# Fitting an antibody to a zebra mussel sushi domain protein

The target was a sushi domain-containing protein from the zebra mussel, Dreissena polymorpha, and the sequence used may represent only one domain of it. The site, approached by an antibody Fv, covered several strands and their neighbouring loops.

Target sequence: MFLDCGSPVPTAKSTVTYGETKVGSKALVDCTIGYEINSTTDTMTCRQNGTWGPEITCFKTGLLQCV

Starting antibody: VH: QVQLPESGPRLVKPSETLSLTCSVSGESITNDRDIWTWIRQHPGKGLEWIGNIYSSSLTRYSPSLKTRLTISIDTSKNQFYLRLNSATAADTAVYYCARRKLLDENPEGDYYAIDVWGQGTTVTVSS VL: DIVMTQSPLSLPVTPGEPASISCRSSQSHPNPIASKLVDWYLQKPGQSPQLLIYLASNRFSGVPDRFSGSGSGTYFTLKISRVEAEDVGVYYCMQNLKNPLTFGQGTKVEIK

Computed backbone of the complex, before any changes:
């Protein structure tokens, strides 16, 4: 009934700040100096399926251009 | 139906702390679909985002204010707060509390937009 | 910080005629969905701002259909198909892509 996503696992060059880990909880992602978020958001949510989403990654500043 | 009246002193002396309260009515502040927000409007400079707080007390602060800024929440009183230390004349503004509501969910992330603003309260920082 | 630049800053209008306001962002995201993270607000005289358009083109609940938004990437437009007297005020665009959230300078719409 109340799924738990567990502690969010940071991706490379990131840290994650969070409190609770139950469905609906929020986690905030920060990137290491020299890196920036390559996502539409800096916030993950513990989703109904028991996983944190969306996946948020950090890319070196100036490398967010895609072909 | 949701209302967000701001309250607090309208005159603050330089170097003192600016403190404001947003009292949320019409819904519970513990709603996990909302982000609670402070925004200010400077004379002649327009709108500036100050920061956000979730019901869980997680915060995001404007980098320009971060070193002086505390945003906090009291879910039992259905209120959230702004505290800005070491006030200067540059902090003179109309201060709004606001709600960022979840308006769109998608696999790439949730989208929040500011759908409710308080009436605003004018704070003057002056000797 | 992302800089949002509005044009024009002042827009005198005749009631019944169309109006258009543009907003240029100093940055965009290569993801097509993230390229549309701009919201529009109207602040009528003496009032708090109110949401008109979110995600570049979605009208917020209760907003008349004479308001429309478009754009992606670095260029966004708000259009009023036929201006009414109640549409006067200051219009702001806001980028919702990256903290700190930032607003354009505002476009003051007033009746000629």
């Amino acid at each position: 009934m109340f799924l738990d996503c567990g502690s969010p696992v940071p991706t490379a060059k990131s840290t994650v700040t969070y409190g609770e880990t139950k469905v609906g909880s929020k986690a905030l992602v920060d990137c290491t100096i020299g890196y920036e978020i390559n996502s539409t958001t800096d916030t993950m949510t513990c989703r109904q399926n028991g996983t944190w989403g969306p996946e948020i990654t950090c890319f070196k500043t100036g490398l967010l251009q895609c072909v | 139906q949701v209302q967000l009246p701001e309250s607090g002193p309208r005159l603050v002396k330089p170097s003192e702390t600016l403190s404001l309260t947003c009292s949320v009515s019409g819904e519970s502040i513990t709603n996990d679909r909302d982000i609670w927000t402070w925004i200010r409007q400077h004379p002649g400079k327009g709108l500036e985002w100050i920061g956000n707080i979730y019901s869980s007390s997680l915060t995001r602060y404007s980098p320009s204010l971060k070193t002086r800024l505390t945003i906090s929440i009291d879910t039992s009183k259905n209120q959230f707060y702004l505290r800005l230390n070491s006030a200067t004349a540059a902090d003179t503004a109309v201060y709004y509390c606001a709600r960022r509501k979840l308006l769109d969910e998608n696999p790439e992330g949730d989208y929040y937009a500011i759908d409710v603003w308080g009436q605003g309260t004018t704070v003057t920082v002056s000797s | 910080d992302i800089v949002m630049t509005q044009s024009p800053l002042s827009l005198p209008v005749t009631p019944g005629e169309p109006a258009s306001i543009s907003c240029r962002s100093s940055q965009s995201h290569p993801n097509p969905i993230a390229s549309k993270l701009v919201d529009w607000y109207l602040q009528k005289p003496g009032q708090s701002p109110q949401l008109l358009i979110y995600l570049a083109s979605n009208r917020f609940s209760g907003v008349p259909d004479r308001f429309s938004g478009s754009g992606s990437g670095t260029y966004f437009t708000l259009k009023i198909s036929r201006v009414e007297a109640e549409d006067v005020g200051v219009y702001y665009c806001m980028q919702n892509l990256k903290n700190p959230l930032t607003f354009g300078q505002g476009t003051k719409v007033e009746i000629k």

Antibody residues carry the prefix H: or L: for the heavy or light chain, and unprefixed residues belong to the target. Numbering is sequential along each chain, not a standard antibody scheme. Every structure and every effect on binding described here was predicted by computation rather than measured.

At the start, CDR-H2 lay across the strands bearing T17, K26 and L28. CDR-H3 and CDR-L1 met the loop at T40, while CDR-L3 reached E36 and D42. In each trial a script mutated the best design so far, called the template, and the variant was compared with it.

## Trial 1

The mutations were Y to A at position H:54 and L to V at position H:58, both in CDR-H2. H:Y54 had rested against K26 and L28 and hydrogen-bonded to T43, while H:L58 had covered T17, Y18, K26 and L28.

The pair was predicted to impair binding greatly and was discarded. The variant could not be placed reliably on the target. Shortening both side chains probably left too little nonpolar surface to cover L28 and the hydrocarbon stem of K26.

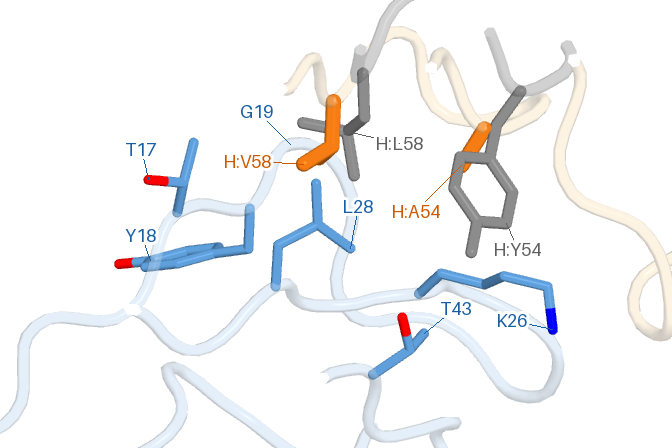
H:Y54 to A and H:L58 to V near T17, K26, L28 and T43, with old side chains gray, new ones orange and target residues blue. In every panel, a dashed line is a polar contact in that particular model; the text counts only contacts that most of the models share.

## Trial 2

E to N at position H:108 in CDR-H3 was paired with A to R at position L:34 in CDR-L1. Both original residues had met T40, the glutamate through a backbone hydrogen bond and the alanine through packing.

Computed binding went up sharply, and the variant became the template. In a shifted pose, the backbone of H:N108 bonded to S39 and T40, and those of H:G109 and H:D110 also bonded to T40. L:R34 lay against I37 and S39 and hydrogen-bonded to their backbones, while L:N99 lost its bond to D42. Arginine's length and hydrogen-bond donors plausibly suited exposed backbone carbonyls, but neither mutation was tested alone.

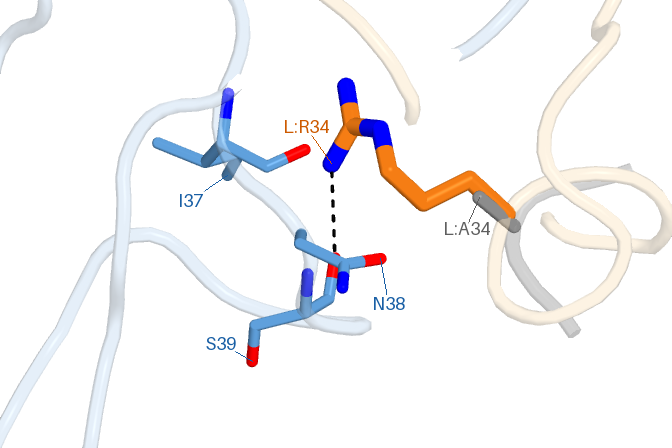
L:A34 to R beside I37, N38 and S39, with the old binder laid onto the new pose.

## Trial 3

This variant combined Y to F at position H:54, L to R at position H:58 and Y to T at position H:111. H:Y54 and H:L58 had shared the surface of K26 and L28, whereas H:Y111 in CDR-H3 had only grazed T40.

A large predicted loss followed, and the template stood. No dependable pose emerged. An arginine beside K26 may have brought like charges together, although the other mutations could have contributed.

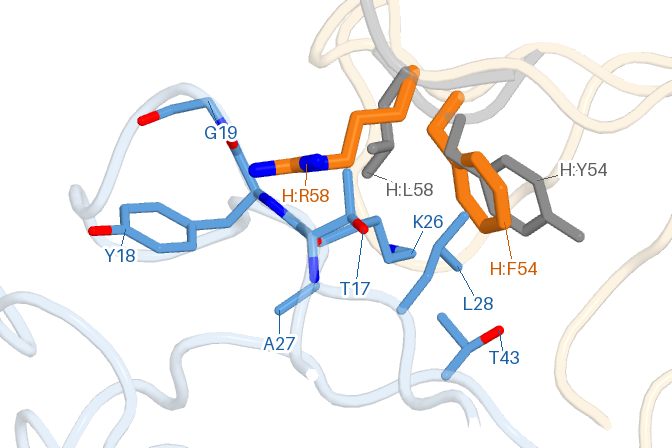
H:L58 to R and H:Y54 to F near T17, K26, L28 and T43, laid onto the template's pose.

## Trial 4

Y to E at position H:54 and L to Y at position H:58 came with N to D at position L:31. The heavy-chain pair had covered K26 and L28, and L:N31 in CDR-L1 had hydrogen-bonded to N38 and touched L64.

These mutations were expected to reduce affinity severely and were dropped. The binding geometry was uncertain. Glutamate might seem a natural partner for K26, but it could have packed poorly on L28, and tyrosine may have been too bulky for the leucine's place.

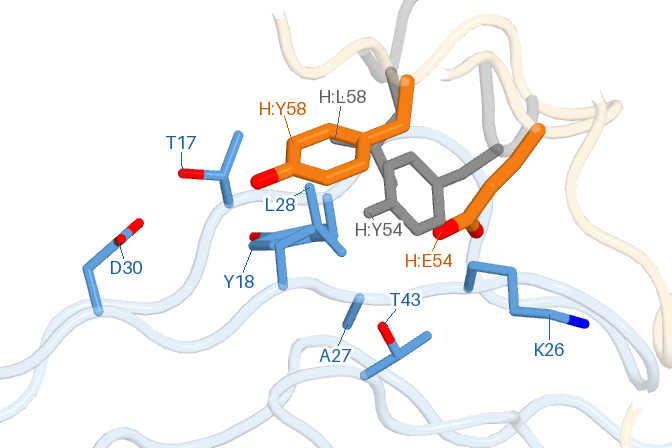
H:L58 to Y and H:Y54 to E near Y18, K26, L28 and T43, laid onto the template's pose.

## Trial 5

The heavy chain received R to L at position H:33, D to N at position H:110 and Y to F at position H:112. H:D110 in CDR-H3 had formed a salt bridge with R47, leaned on P54 and bonded to T40 through its backbone. H:R33 had brushed K26, and H:Y112 had skimmed K26, T41 and T45.

Computed binding fell steeply, leaving the template unchanged. H:N110 kept the backbone bond but lost R47 and P54, while the other mutated residues stayed marginal. Asparagine resembles aspartate without its charge, so the missing salt bridge was a likely contributor.

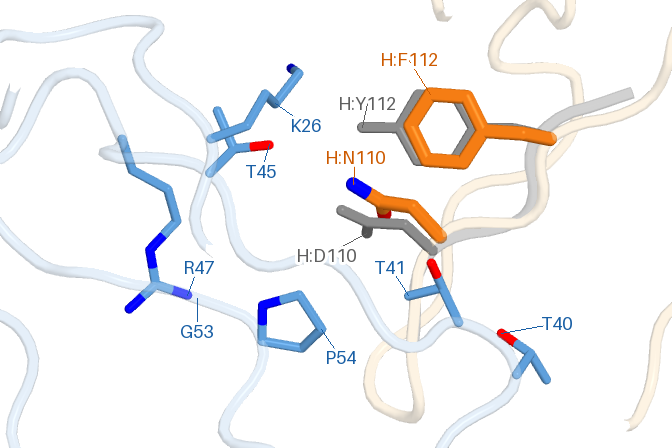
H:D110 to N and H:Y112 to F among K26, T40, T45, R47 and P54.

## Trial 6

D to Q at position H:110 accompanied R to S at position L:34 and N to S at position L:99. H:D110 had engaged T40, R47 and P54, L:R34 had held I37 and S39, and L:N99 had scarcely reached D42.

The combination was predicted to impair binding strongly and was rejected. H:Q110 retained T40 and P54 but not the salt bridge, L:S34 kept only a bond to the I37 backbone, and L:S99 stayed marginal. L:K98 also lost its salt bridge with E36. New packing by H:Y111 and L:I33 apparently could not offset losses on both chains.

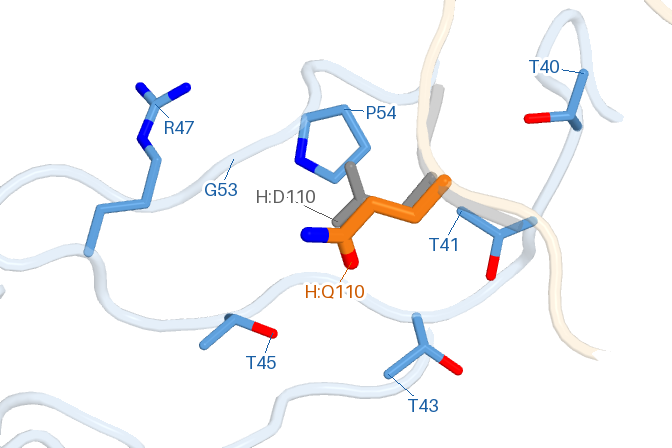
H:D110 to Q near T40, R47 and P54.

## Trial 7

The mutations were Y to N at position H:54, G to Y at position H:109 and D to I at position H:110. H:Y54 had contacted K26, L28 and T43. Both CDR-H3 residues had made backbone bonds to T40, with H:D110 also reaching R47 and P54.

The predicted loss was large, so none was kept. H:N54 touched only K26, H:Y109 exchanged its backbone bond for packing on T40, and H:I110 held T40 and P54 without R47. Reduced strand coverage and the absent charge pair probably outweighed the contacts gained elsewhere.

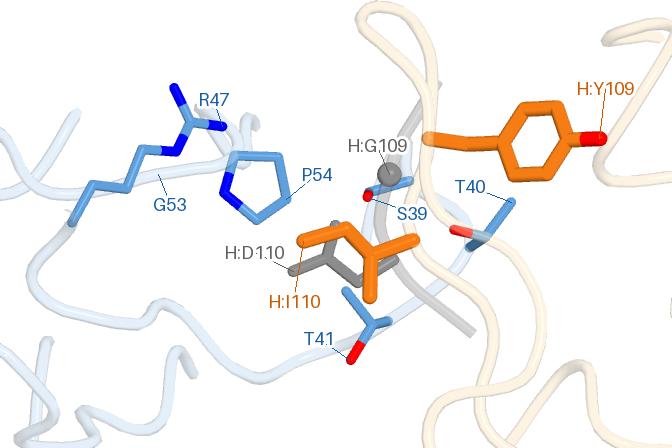
H:D110 to I and H:G109 to Y near S39, T40, R47 and P54.

## Trial 8

D to S at position H:110 was joined by Y to R at position H:111 and P to A at position L:30. The aspartate had paired with R47, the tyrosine had lightly touched T40, and the CDR-L1 proline had rested on L64.

Expected affinity dropped far below that of the template, which was retained. No trustworthy pose was found. Removing an acid and adding a base made CDR-H3 more positive, which may have disfavored its approach to R47.

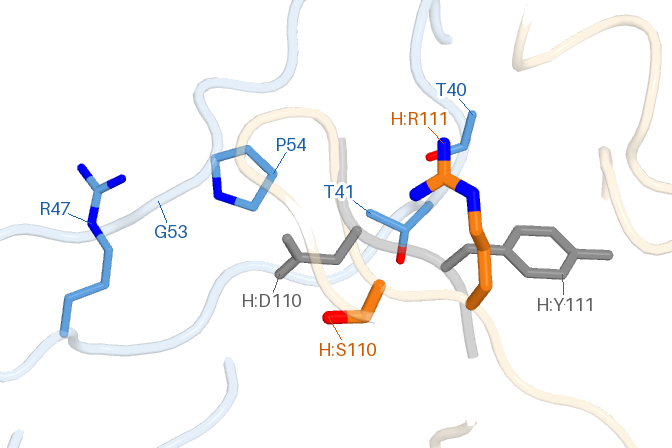
H:D110 to S and H:Y111 to R near T40, R47 and P54.

## Trial 9

This trial paired D to Y at position H:34 in CDR-H1 with Y to M at position H:54. H:D34 had sat at the edge of K26, and H:Y54 had lain against K26, L28 and T43.

Predicted binding was essentially unchanged, and the template stayed. H:M54 reached the same partners as the tyrosine, and H:Y34 remained peripheral, although H:L58 lost K26 and H:G109 lost its bond to T40. In this combination, a long nonpolar side chain seemed able to stand in for the ring.

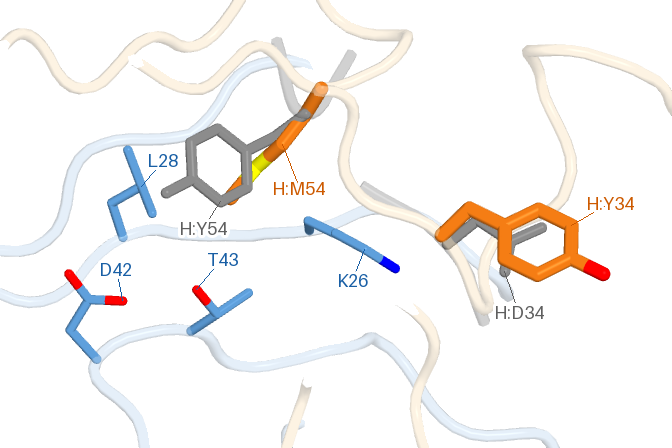
H:Y54 to M and H:D34 to Y near K26, L28 and T43.

## Trial 10

The only mutation was G to T at position H:109, where the CDR-H3 backbone had hydrogen-bonded to T40.

It was predicted to improve binding and entered the template. H:T109 packed against T40 in place of that bond, and elsewhere the backbone of H:D34 gained a bond to K26. Threonine may have helped by adding contact surface or by restricting a loop that glycine had left flexible.

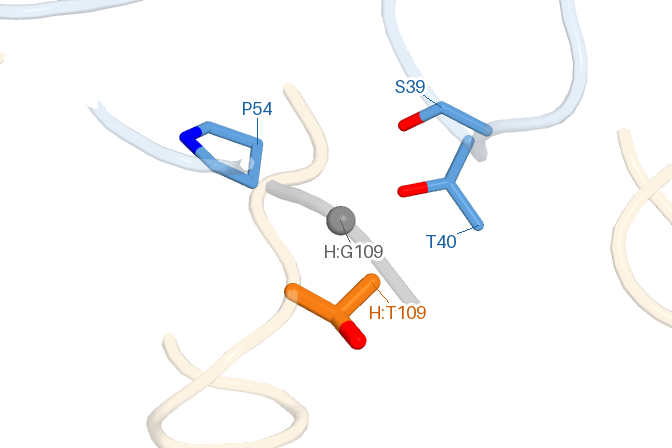
H:G109 to T beside S39, T40 and P54.

## Trial 11

N to S at position L:31 shortened a CDR-L1 residue that had hydrogen-bonded to N38.

Computed binding held about level, and the mutation was not adopted. L:S31 also bonded to N38, suggesting that either small polar side chain could serve.

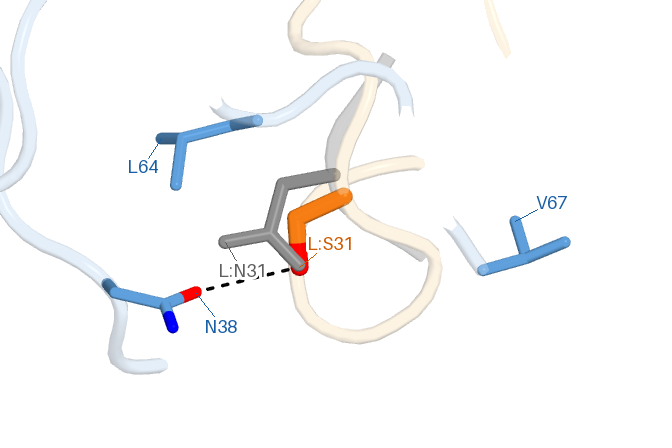
L:N31 to S near N38, L64 and V67.

## Trial 12

P to E at position L:32 replaced a CDR-L1 proline that had leaned on V67, the last residue of the target sequence.

There was no appreciable predicted gain or loss, so the proline remained. L:E32 found no lasting partner, which implied that the contact with V67 had contributed little.

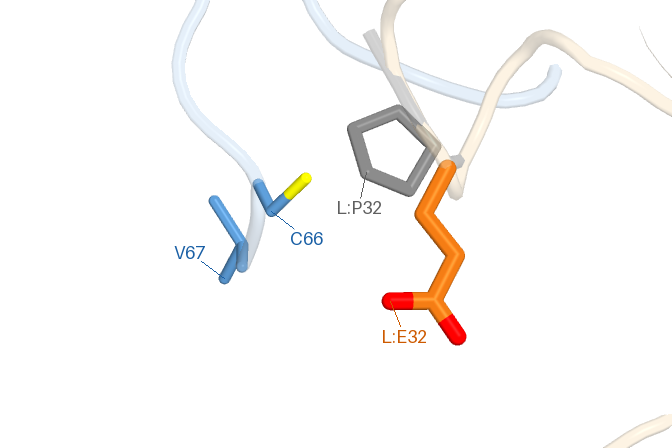
L:P32 to E near C66 and V67.

## Trial 13

D to S at position H:32 was combined with N to S at position L:31 and L to I at position L:37. H:D32 in CDR-H1 had touched G24 and bonded to K26 through its own backbone. In CDR-L1, L:N31 had bonded to N38 and L:L37 had rested on T40.

The set was expected to enhance affinity and became the template. Each new residue kept its predecessor's contacts, so the differences lay elsewhere. H:Y112 gained a hydrogen bond to T45, and L:R34 left S39 to pack and form a salt bridge with E36. The benefit therefore seemed indirect. Serine at L:31 had been neutral alone, but the effects of the other mutations could not be separated.

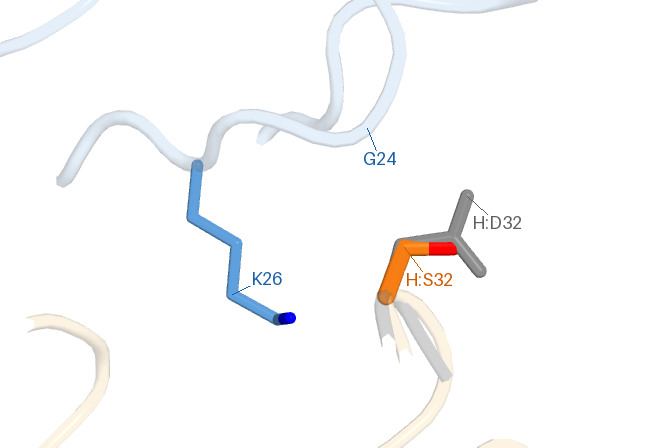
H:D32 to S beside G24 and K26.

## Trial 14

The variant carried R to K at position H:33 and I to G at position L:37. The CDR-H1 arginine had made only glancing contact with K26, and the isoleucine had packed against T40.

Expected affinity hardly moved, and neither mutation was retained. H:K33 stayed marginal, L:G37 had no stable contact, and L:L97 lost its packing on I37 and T41, as did L:R34 on E36. This light-chain packing appeared dispensable.

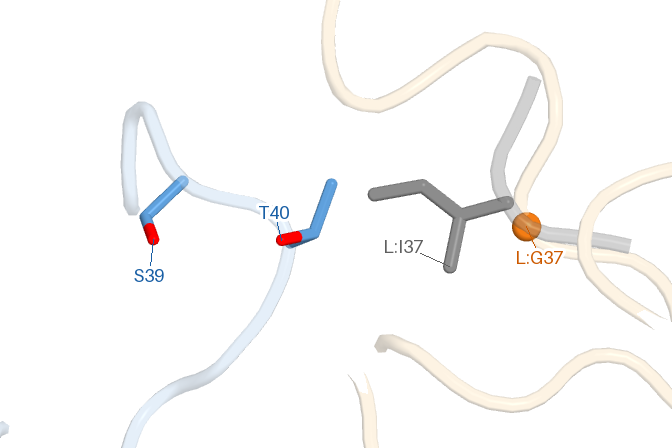
L:I37 to G near S39 and T40.

## Trial 15

Y to M at position H:54 was now paired with S to D at position L:28. H:Y54 had covered K26, L28 and T43, while L:S28 in CDR-L1 had made no persistent contact.

Computed binding went down by a wide margin, and the template was kept. H:M54 preserved the tyrosine's partners, L:D28 remained unengaged, and H:Y112 gained a bond to K26. However, H:S32 lost its packing on G24, and H:D34 and H:I35 lost K26. This loosening of CDR-H1 might explain the result. Since methionine had been tolerated in trial 9, the cause could have been the added aspartate or a poorer fit of methionine to the newer template.

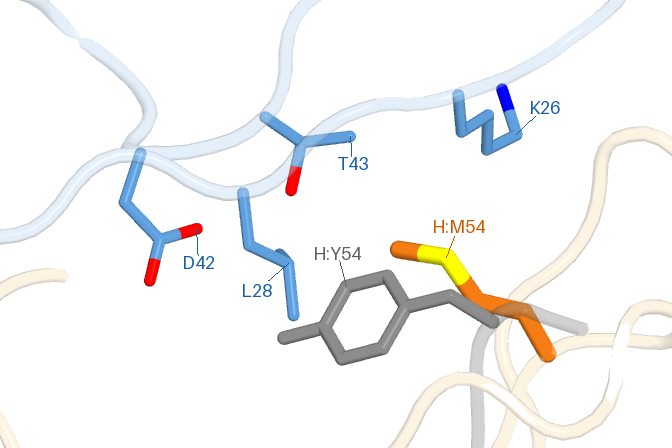
H:Y54 to M near K26, L28, D42 and T43.

## Trial 16

S to A at position H:56 removed a hydroxyl from a CDR-H2 residue with no regular target partner.

The predicted effect was negligible, and the serine stayed. H:A56 was similarly unengaged, so the hydroxyl probably mattered little.

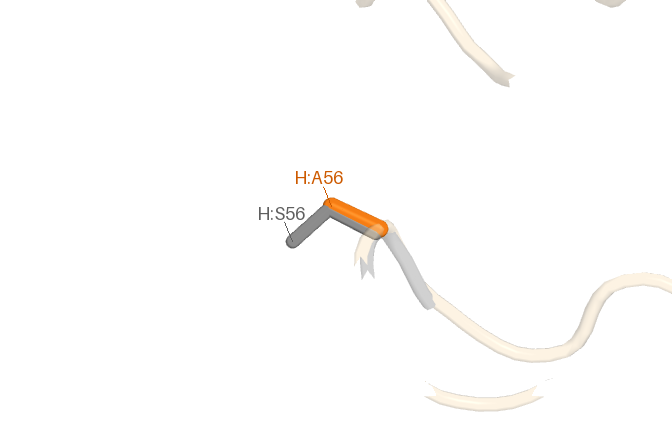
H:S56 to A, with no target residue close enough to be drawn.

## Trial 17

D to Y at position H:110 came with I to Q at position L:37. H:D110 had contacted T40, R47 and P54, and L:I37 had lain against T40.

The pair was predicted to impair binding and was set aside. L:Q37 kept the packing and added a bond to the T40 backbone. H:Y110 retained T40 and P54 but lost the salt bridge, and the bonds from H:P107 to R47 and from H:Y112 to T45 disappeared. Releasing R47 again offered a plausible explanation.

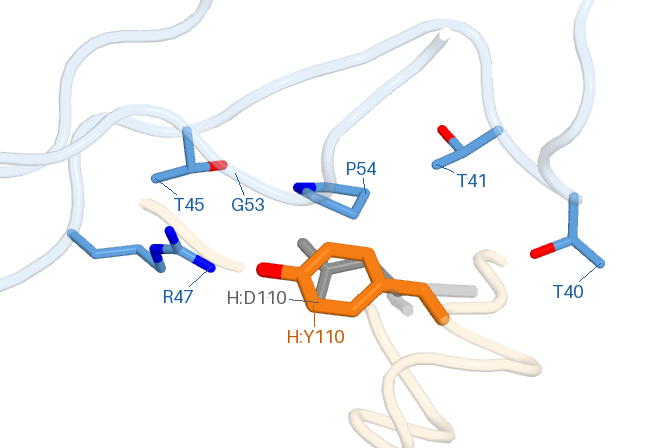
H:D110 to Y near T40, T45, R47 and P54.

## Trial 18

CDR-H2 received L to F at position H:58 and R to N at position H:60. H:L58 had fitted against T17, Y18, K26 and L28. H:R60 had lain on L28, bonded to the V29 backbone and formed salt bridges with D30 and D42.

A large predicted loss left the template in place, and the variant had no reliable pose. Short, neutral asparagine was unlikely to span the acidic residues, and phenylalanine may have crowded the strands.

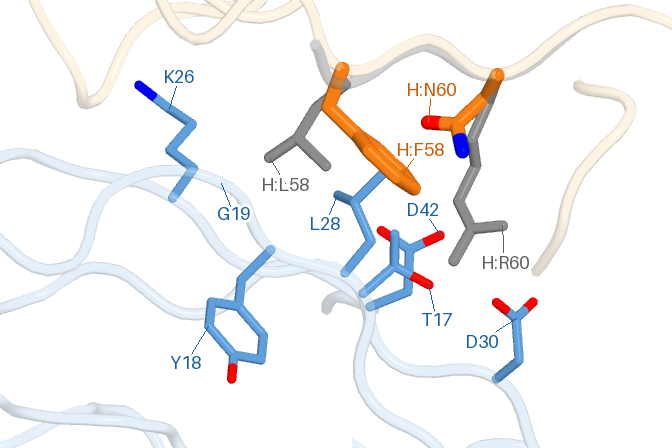
H:L58 to F and H:R60 to N near T17, L28, D30 and D42, laid onto the template's pose.

## The resulting design

The best design was the template from trial 13. It carried H:N108 and L:R34 from trial 2, H:T109 from trial 10, and H:S32, L:S31 and L:I37 from trial 13. It was predicted to bind far better than the starting antibody, and its interface was modelled with confidence.

Final antibody: VH: QVQLPESGPRLVKPSETLSLTCSVSGESITNSRDIWTWIRQHPGKGLEWIGNIYSSSLTRYSPSLKTRLTISIDTSKNQFYLRLNSATAADTAVYYCARRKLLDENPNTDYYAIDVWGQGTTVTVSS VL: DIVMTQSPLSLPVTPGEPASISCRSSQSHPSPIRSKIVDWYLQKPGQSPQLLIYLASNRFSGVPDRFSGSGSGTYFTLKISRVEAEDVGVYYCMQNLKNPLTFGQGTKVEIK

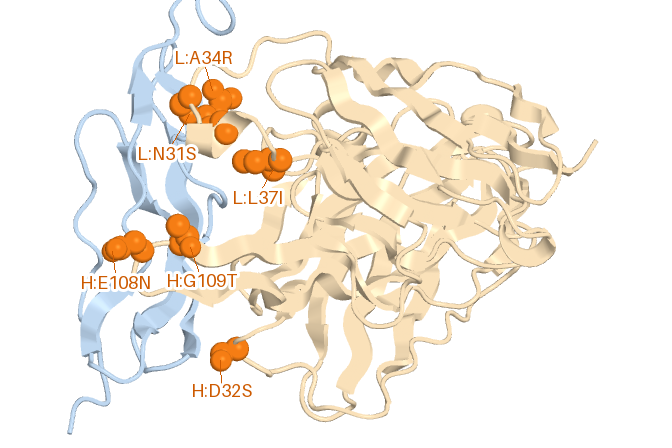
The whole final complex, with the target pale blue, the binder pale orange and side chains that differ from the start as orange spheres.

## What the target wanted from a binder

On the strands around K26 and L28, the predictions favored a large, mostly nonpolar residue at H:54, with tyrosine more dependable than methionine, and leucine at H:58. Variants with small or charged residues at these positions, or aromatic ones at H:58, all fared badly, although each carried more than one mutation.

Around this patch, the predictions favored complementary charges: H:D110 against R47, H:R60 against D30 and D42, and L:R34 and L:K98 against E36. Support was broadest for H:D110, since every variant that replaced it showed a predicted loss, whatever mutations came with it.

At the loop around T40, threonine was favored over glycine at H:109, and H:N108 together with L:R34 gave the largest predicted gain. Positions L:31, L:32, L:37, H:33 and H:56 each tolerated a substitution. Overall, the predictions favored refining the contacts with this loop while avoiding mutations that uncovered or crowded K26 and L28, or left R47 without an acidic partner.